The starting design is a nanobody (VHH) that sits against a helical face of its target, a two-component response regulator from Gammaproteobacteria, with all three CDR loops in contact. Every structure and binding effect described here is computed rather than measured.

Target sequence: MRSKLLIVEGNQDIAGILADYFEVQGAEVDFATNGELGFKLALESNFDAIILDLMLPKMDGLSVAKELRKQGCTTPILMLTALDDKQDLLNGFESGADDYLAKPFDLDVLNARISALIKRQQGRRSLRHIKIRQPRVKHG

Starting nanobody: QVQLVESGGGLVRTGGSLRLSCAASGSINSSYLTKWYRQAPGLQREWIATIYFGGRKDYASSVEGRFTGSRENEETVYLYLNNLEPEDTAVYYCEVVDVSSDTSYWGQGTQVTVSS

The predicted pose of the binder on its target:
């Protein structure tokens, strides 16, 4: 019902618009302004999905996705990019991202893709015997 | 394709209040935000507030608690300036940003002057 999202985005305007949009939708939103902080937060808290910009300070979005998967994080990742090259899309999927959306983007399309990723992950959890871990909510 | 008109500036005494307006002509939706800046004589332009379409607001620490932004409708955002001090004297600008396309539109500014 209430989704918890992590937005990893160095551009404060983009981060703010995403937060504004998803909070109106009833989501709880946390931010990271760079890849290193995004990586840390994604491991310390349970999120339903991560919106991850490709172009990040300190640690780029491809590296964040790869390192998260190396650590066993299965949280759905939607990659945002200003680049529309098909090679960037292929690199995104090889990094462990689950979906990829180029800028410019429509917020309703982004929401639909995030919702689909969350629903698919919830279906995956329903098909397995559930190990319920106490989720930790972080407030930024 | 977005044109902006700021208004509401003027001369006020210390402790006074003003309401600034940023009126946009053109289509505005949830991918747009309005930022307020000010530039005092001899100083760099300073970001002071961001007003989001959905109601989120962010303020610079220098104005938090005294300035309040609000969206009237798709076209118009207000900035209420309260408890004005001479240091608030500046030209105030609004910027409308389409975040999805990284496109900015600027107004020409409105002068606020706070007398002792």
């Amino acid at each position: 019902m209430r989704s918890k999202l992590l937005i990893v985005e160095g551009n404060q305007d983009i981060a703010g618009i995403l937060a504004d949009y998803f909070e109106v939708q009833g989501a709880e939103v946390d931010f990271a302004t760079n890849g290193e902080l995004g990586f840390k937060l994604a491991l310390e808290s349970n999120f339903d999905a991560i919106i991850l910009d490709l172009m990040l300070p300190k640690m780029d979005g491809l590296s964040v996705a790869k390192e998260l998967r190396k650590q066993g994080c299965t949280t759905p990742i939607l990659m945002l990019t200003a680049l529309d090259d098909k090679q960037d899309l292929l690199n995104g999927f090889e990094s462990g991202a689950d979906d990829y959306l180029a800028k410019p983007f429509d917020l309703d399309v982004l929401n639909a893709r995030i919702s689909a990723l969350i629903k698919r992950q919830q279906g995956r959890r329903s098909l397995r015997h559930i190990k319920i871990r106490q989720p930790r909510v972080k407030h930024g | 394709q977005v044109q902006l008109v700021e208004s509401g500036g003027g001369l006020v005494r210390t402790g006074g209040s003003l309401r600034l307006s940023c009126a946009a002509s053109g289509s505005i939706n949830s991918s747009y935000l309005t930022k307020w800046y000010r530039q005092a004589p001899g100083l760099q332009r300073e970001w002071i507030a961001t007003i989001y379409f959905g109601g989120r607001k962010d303020y610079a620490s220098s104005v938090e608690g005294r300035f309040t932004g609000s969206r009237e409708n798709e076209e118009t955002v207000y900035l209420y300036l309260n408890n004005l001090e001479p240091e608030d004297t500046a030209v105030y600008y609004c910027e409308v940003v389409d975040v999805s396309s990284d496109t900015s539109y600027w107004g020409q500014g409105t002068q606020v002057t706070v007398s002792s």

Numbering runs sequentially along each chain, without an antibody scheme. In CDR1, Leu33 rests on target Asp13 and Ile17, and Lys35 forms a salt bridge with that aspartate. In CDR2, Tyr52 covers target Gly16, Ile17 and Asp20, while the backbones of Gly54, Gly55 and Arg56 hydrogen-bond to target Asp20. Arg56 also meets target Phe31 and pairs with target Glu23. From CDR3, Val99 lies against target Asp13, Ile14 and Ile17. Each design is built on the best so far, called the template.

## Design 1: position 52

Following Tyr52Leu, the nanobody is predicted to bind more weakly. Leucine still reaches target Gly16, Ile17 and Asp20, but binder Val99 loses its contacts with target Asp13 and Ile14. Exchanging a flat ring for a branched side chain may shift how the nanobody sits. The starting design remains the template.

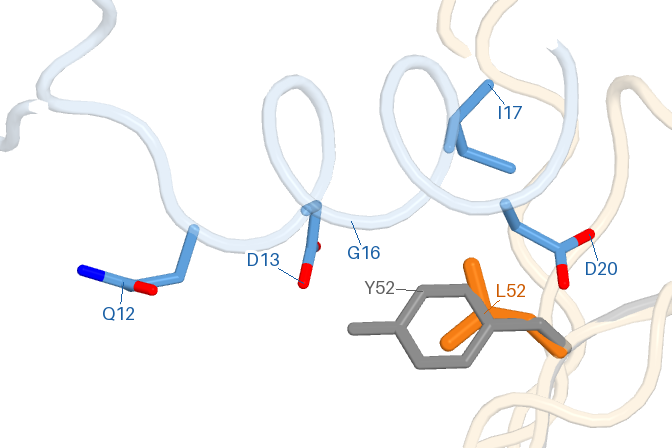
Tyr52Leu near target Gly16, Ile17 and Asp20, with the old side chain gray, the new one orange and target residues blue. The close-ups each come from a single predicted structure, whose polar contacts are dashed; the text follows the consensus of the predictions, so the two can differ.

## Design 2: positions 32, 53 and 100

In the mutant carrying Tyr32Pro, Phe53Tyr and Ser100Leu, predicted binding is diminished. Position 32 loses its light touch on target Ile17, while positions 53 and 100 stay marginal. Proline may strain CDR1, though its effect is not isolated. None is kept.

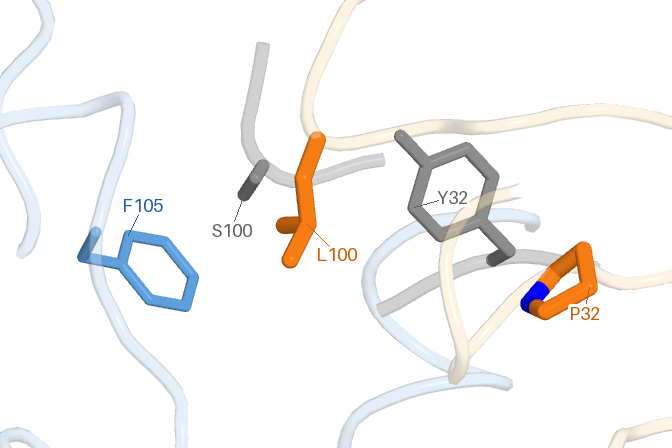
Ser100Leu and Tyr32Pro, with target Phe105.

## Design 3: position 99

The Val99Ile variant, set against the template, is a stronger binder in the model. Where valine met target Asp13, Ile14 and Ile17, isoleucine meets Ile17 and Phe105. Its extra carbon appears to trade a charged neighbour for an aromatic one, a better match for a hydrophobic side chain. This becomes the template.

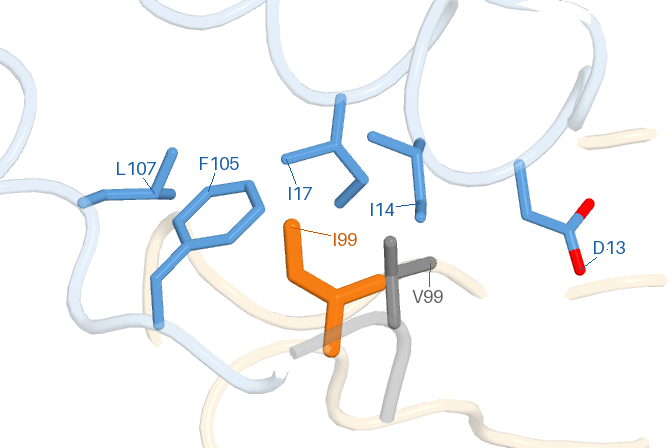
Val99Ile among target Asp13, Ile14, Ile17 and Phe105.

## Design 4: positions 33, 52 and 56

Combining Leu33Phe, Tyr52Pro and Arg56Tyr greatly weakens predicted binding. No reliable pose emerges, so the new contacts are unknown. Phenylalanine could crowd target Asp13 and Ile17, proline could distort CDR2, and tyrosine lacks the charge to pair with target Glu23. The template stands.

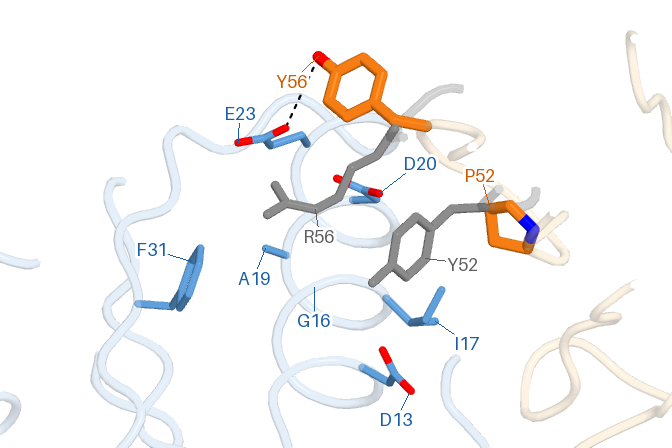
Arg56Tyr and Tyr52Pro, with target Ile17, Asp20, Glu23 and Phe31.

## Design 5: position 55

Following Gly55Arg, the nanobody is expected to bind about as strongly as before. The hydrogen bond to target Asp20 comes from the backbone and survives the new side chain. Binder Ser30 gains contact with target Tyr21, to no clear benefit, and the template keeps its glycine.

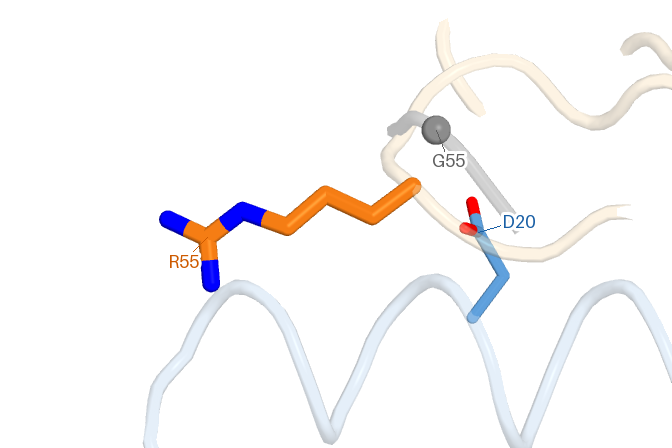
Gly55Arg beside target Asp20.

## Design 6: positions 54 and 56

In the Gly54Arg and Arg56Lys mutant, computed binding is diminished. Arg54 adds packing against target Asp20, Tyr21 and Val24, but Lys56 gives up the salt bridge to target Glu23 and the contact with target Phe31. Lysine keeps the charge with a shorter reach, and that loss may outweigh the new packing. Both mutations are dropped.

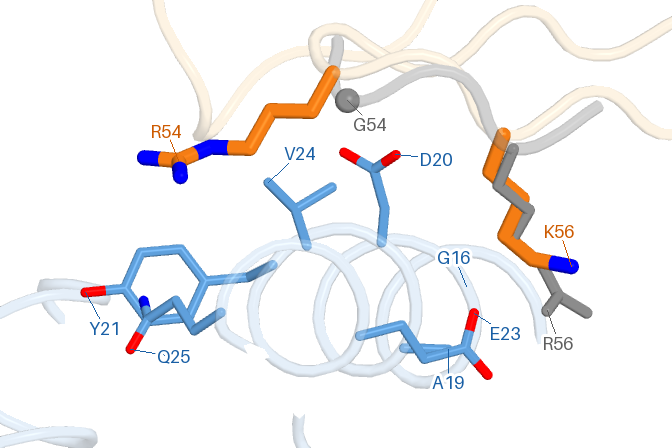
Arg56Lys and Gly54Arg along target Asp20, Tyr21, Glu23 and Val24.

## Design 7: positions 32, 54 and 55

The variant with Tyr32Thr, Gly54Tyr and Gly55Arg is predicted to be a stronger binder than the template. Tyr54 keeps the backbone hydrogen bond and covers target Asp20, Tyr21 and Val24, which glycine could not do. Arg55 adds a hydrogen bond to the backbone of target Glu23, while position 32 still only grazes target Ile17.

Elsewhere, the backbone of binder Phe53 now bonds to target Asp20, and binder Ile99 reaches target Ile14. Since Gly55Arg alone changed little, the new ring is a plausible contributor, but it is not tested separately. All three mutations enter the template.

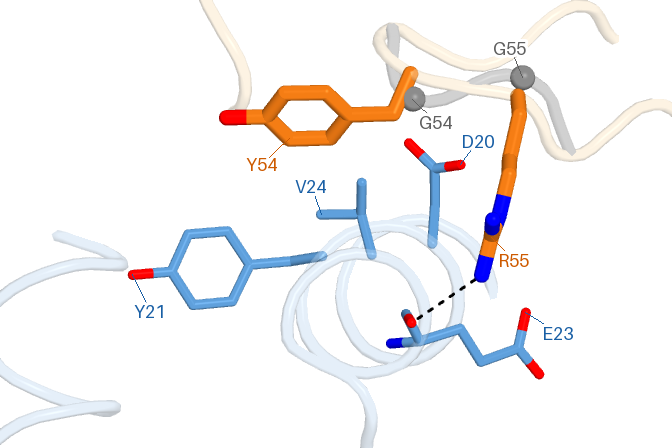
Gly54Tyr and Gly55Arg with target Asp20, Tyr21, Glu23 and Val24.

## Design 8: positions 31, 33 and 52

Together, Ser31Phe, Leu33Pro and Tyr52Gly sharply weaken modelled binding. The nanobody can no longer be placed with confidence. Leu33 and Tyr52 both covered target Ile17, and replacing them with proline and glycine probably removes packing and alters loop shape. The template is unchanged.

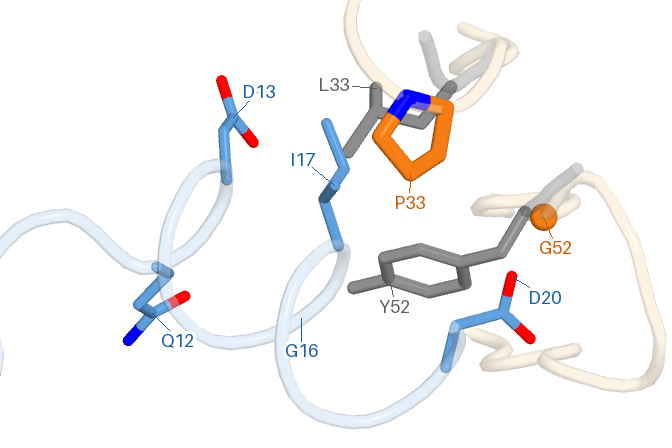
Tyr52Gly and Leu33Pro laid onto the template's pose, near target Asp13, Gly16, Ile17 and Asp20.

## Design 9: position 101

Following Ser101Leu, predicted binding is about as strong as before. Leucine, like serine, only brushes target Pro104, so its added hydrophobic surface seems to find little to cover. It is not carried forward.

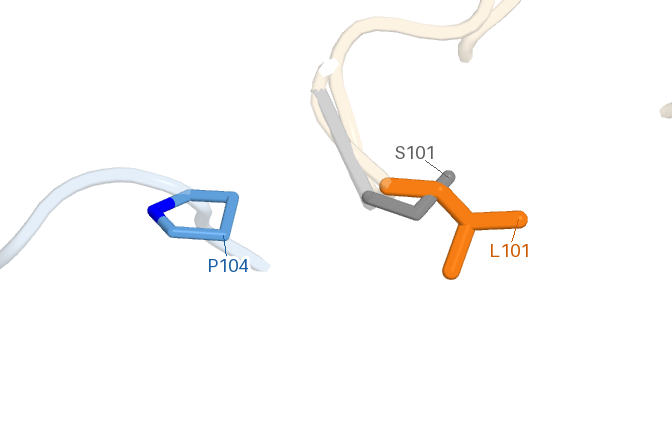
Ser101Leu beside target Pro104.

## Design 10: positions 30, 54 and 102

The mutant with Ser30Phe, Tyr54Met and Asp102Tyr shows greatly diminished binding in the model. Previously marginal positions gain contacts: Phe30 with target Tyr21, Leu107 and Asp108, and Tyr102 with target Ile14 and Lys103. However, Met54 lacks tyrosine's contact with target Tyr21, and binder Phe53 loses its backbone bond to target Asp20. Extra packing at the rim may come at the cost of CDR2's fit. The set is discarded.

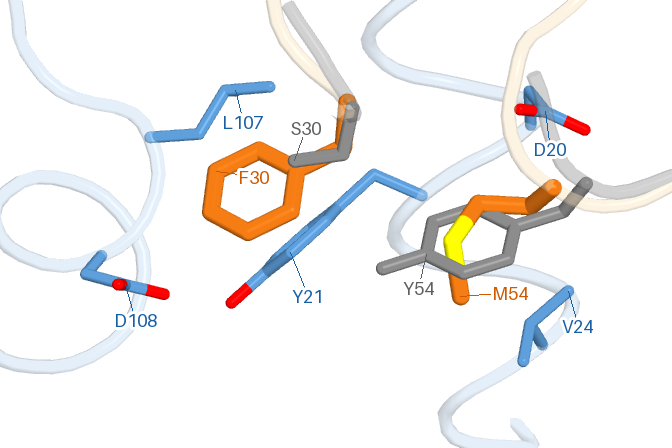
Tyr54Met and Ser30Phe with target Asp20, Tyr21, Val24, Leu107 and Asp108.

## Design 11: positions 32 and 33

The Thr32Ile and Leu33Tyr variant, set against the template, is computed to be a far weaker binder. Its pose is too uncertain to assign contacts. Thr32 was peripheral whereas Leu33 sat on target Asp13 and Ile17, so suspicion falls on the loss of leucine's fit. Neither mutation is kept.

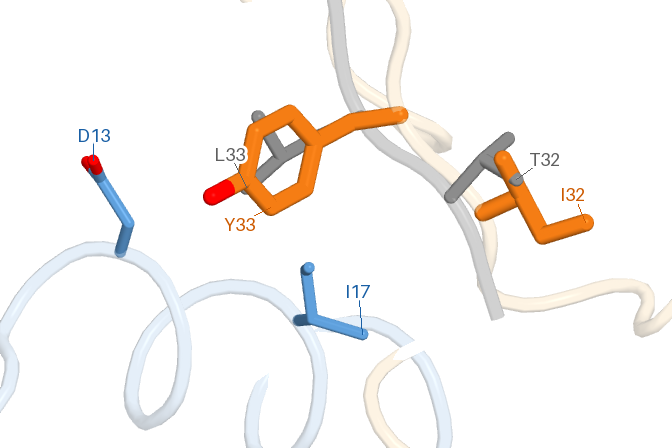
Leu33Tyr and Thr32Ile with target Asp13 and Ile17.

## Design 12: positions 35 and 52

Pairing Lys35Arg with Tyr52Trp severely weakens predicted binding, again leaving no dependable pose. Each preserves chemical class but adds size. Arginine may not reproduce lysine's salt bridge with target Asp13, and tryptophan may not fit against the helix at target Gly16. The template stays.

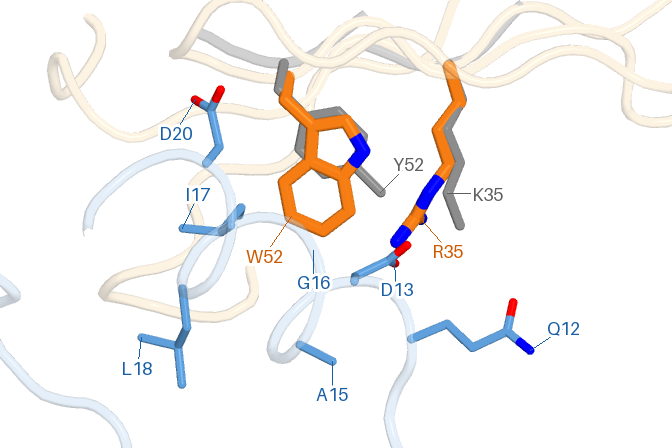
Tyr52Trp and Lys35Arg laid onto the template's pose, near target Asp13, Gly16, Ile17 and Asp20.

## Design 13: positions 52 and 53

Following Tyr52Ser and Phe53Tyr, the nanobody is predicted to bind about as well as before. Ser52 retains contact with target Asp20 but leaves Gly16 and Ile17. Tyr53 preserves the backbone bond, and binder Lys35 adds packing on target Asp13. A ring at 52 thus seems dispensable in this setting, although the contacts do not explain why serine is tolerated here when leucine was not earlier. The pair is not adopted.

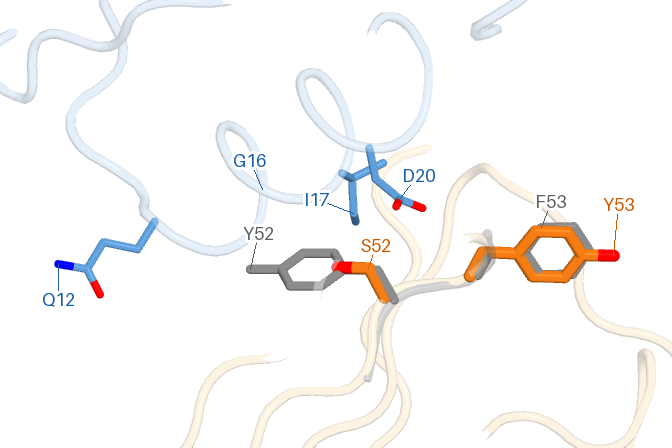
Tyr52Ser and Phe53Tyr with target Gly16, Ile17 and Asp20.

## Design 14: positions 101 and 102

In the Ser101Arg and Asp102Asn mutant, predicted binding is enhanced. Both positions merely skim target Pro104 before and after, so direct contacts offer no explanation. Adding a positive charge and removing a negative one may suit this acidic face at longer range. Both mutations join the template.

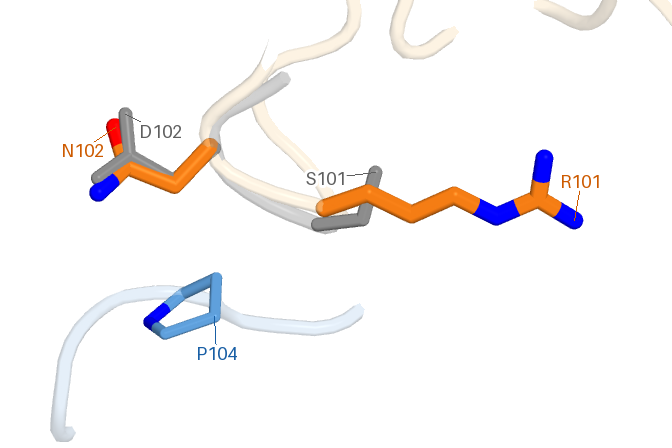
Asp102Asn and Ser101Arg near target Pro104.

## Design 15: positions 56 and 99

The Arg56Pro and Ile99Ser variant is modelled as a much weaker binder than the template. Proline has neither a backbone NH for target Asp20 nor a charge for target Glu23, and it holds no stable contact. Ser99 stays on target Ile14 and Ile17 but misses Phe105. Binder Tyr52 and Tyr54 also lose target Ile17 and Tyr21, respectively. Binder Arg55 takes over the salt bridge, apparently without making up the loss. The template is retained.

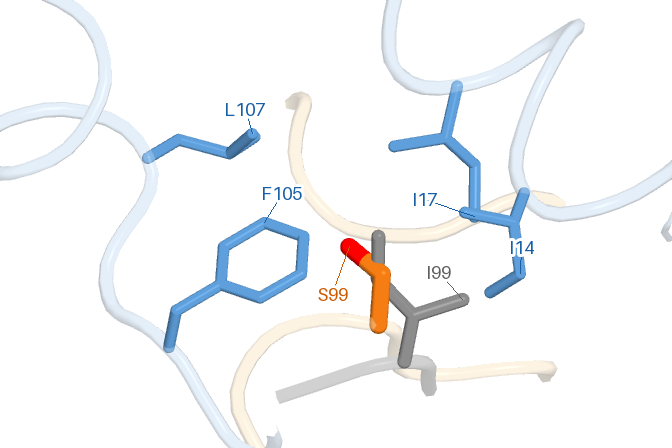
Ile99Ser among target Ile14, Ile17, Phe105 and Leu107.

## Design 16: positions 52 and 54

Tyr52Gln with Tyr54Asn weakens computed binding. Gln52 loses target Ile17, and Asn54 loses target Tyr21. Asparagine adds a hydrogen bond to target Asp20, but the one from binder Phe53's backbone disappears. The new polar contact seems a poor exchange for these losses, and neither mutation is kept.

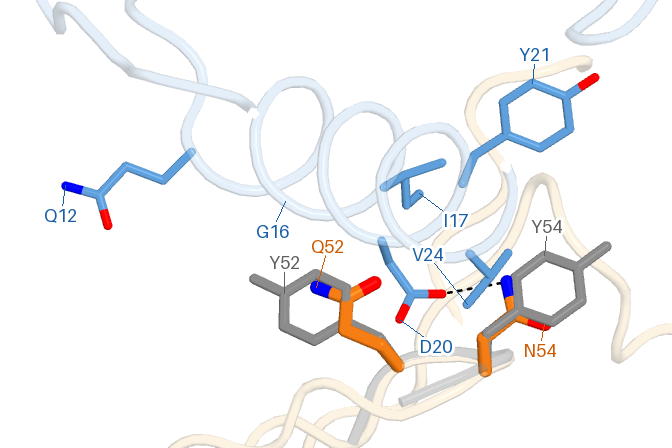
Tyr54Asn and Tyr52Gln with target Ile17, Asp20, Tyr21 and Val24.

## The final design

Design 14 is the best overall and is predicted to bind far more strongly than the start, with a confidently modelled interface. It carries Tyr32Thr, Gly54Tyr, Gly55Arg, Val99Ile, Ser101Arg and Asp102Asn.

Final nanobody: QVQLVESGGGLVRTGGSLRLSCAASGSINSSTLTKWYRQAPGLQREWIATIYFYRRKDYASSVEGRFTGSRENEETVYLYLNNLEPEDTAVYYCEVVDISRNTSYWGQGTQVTVSS

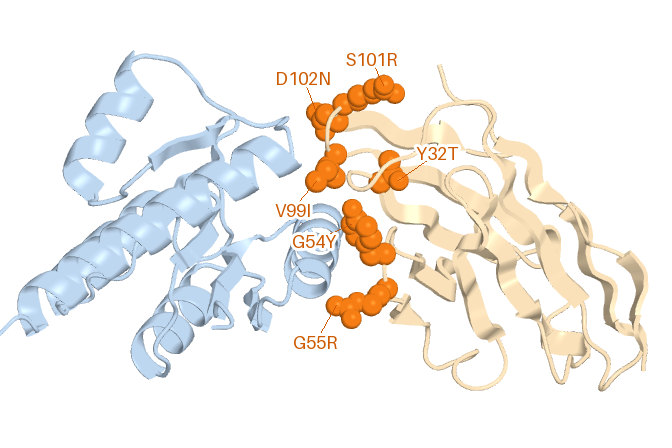
The final complex, with the target pale blue, the binder pale orange and side chains that differ from the start as orange spheres.

## What this target wants

The predictions favor a CDR2 whose backbone, from 53 to 56, hydrogen-bonds to target Asp20, with tyrosine at 54 covering target Tyr21 and Val24 and arginine at 56 reaching target Glu23. They also favor aliphatic packing around target Ile17 from binder Leu33 and Ile99, the latter extending to target Phe105, and a salt bridge from binder Lys35 to target Asp13. More positive charge at binder positions 101 and 102 appears helpful. Among the gains, only Val99Ile is isolated; the others belong to combinations.

The predictions disfavor leucine at 52, along with combinations that replace Leu33 or Arg56, put proline in the contacting loops, or enlarge Lys35 and Tyr52 together. Added hydrophobic bulk at the rim brings no predicted gain, and new contacts seem to be worth little when the existing fit around target Asp20, Tyr21 and Glu23 is disturbed.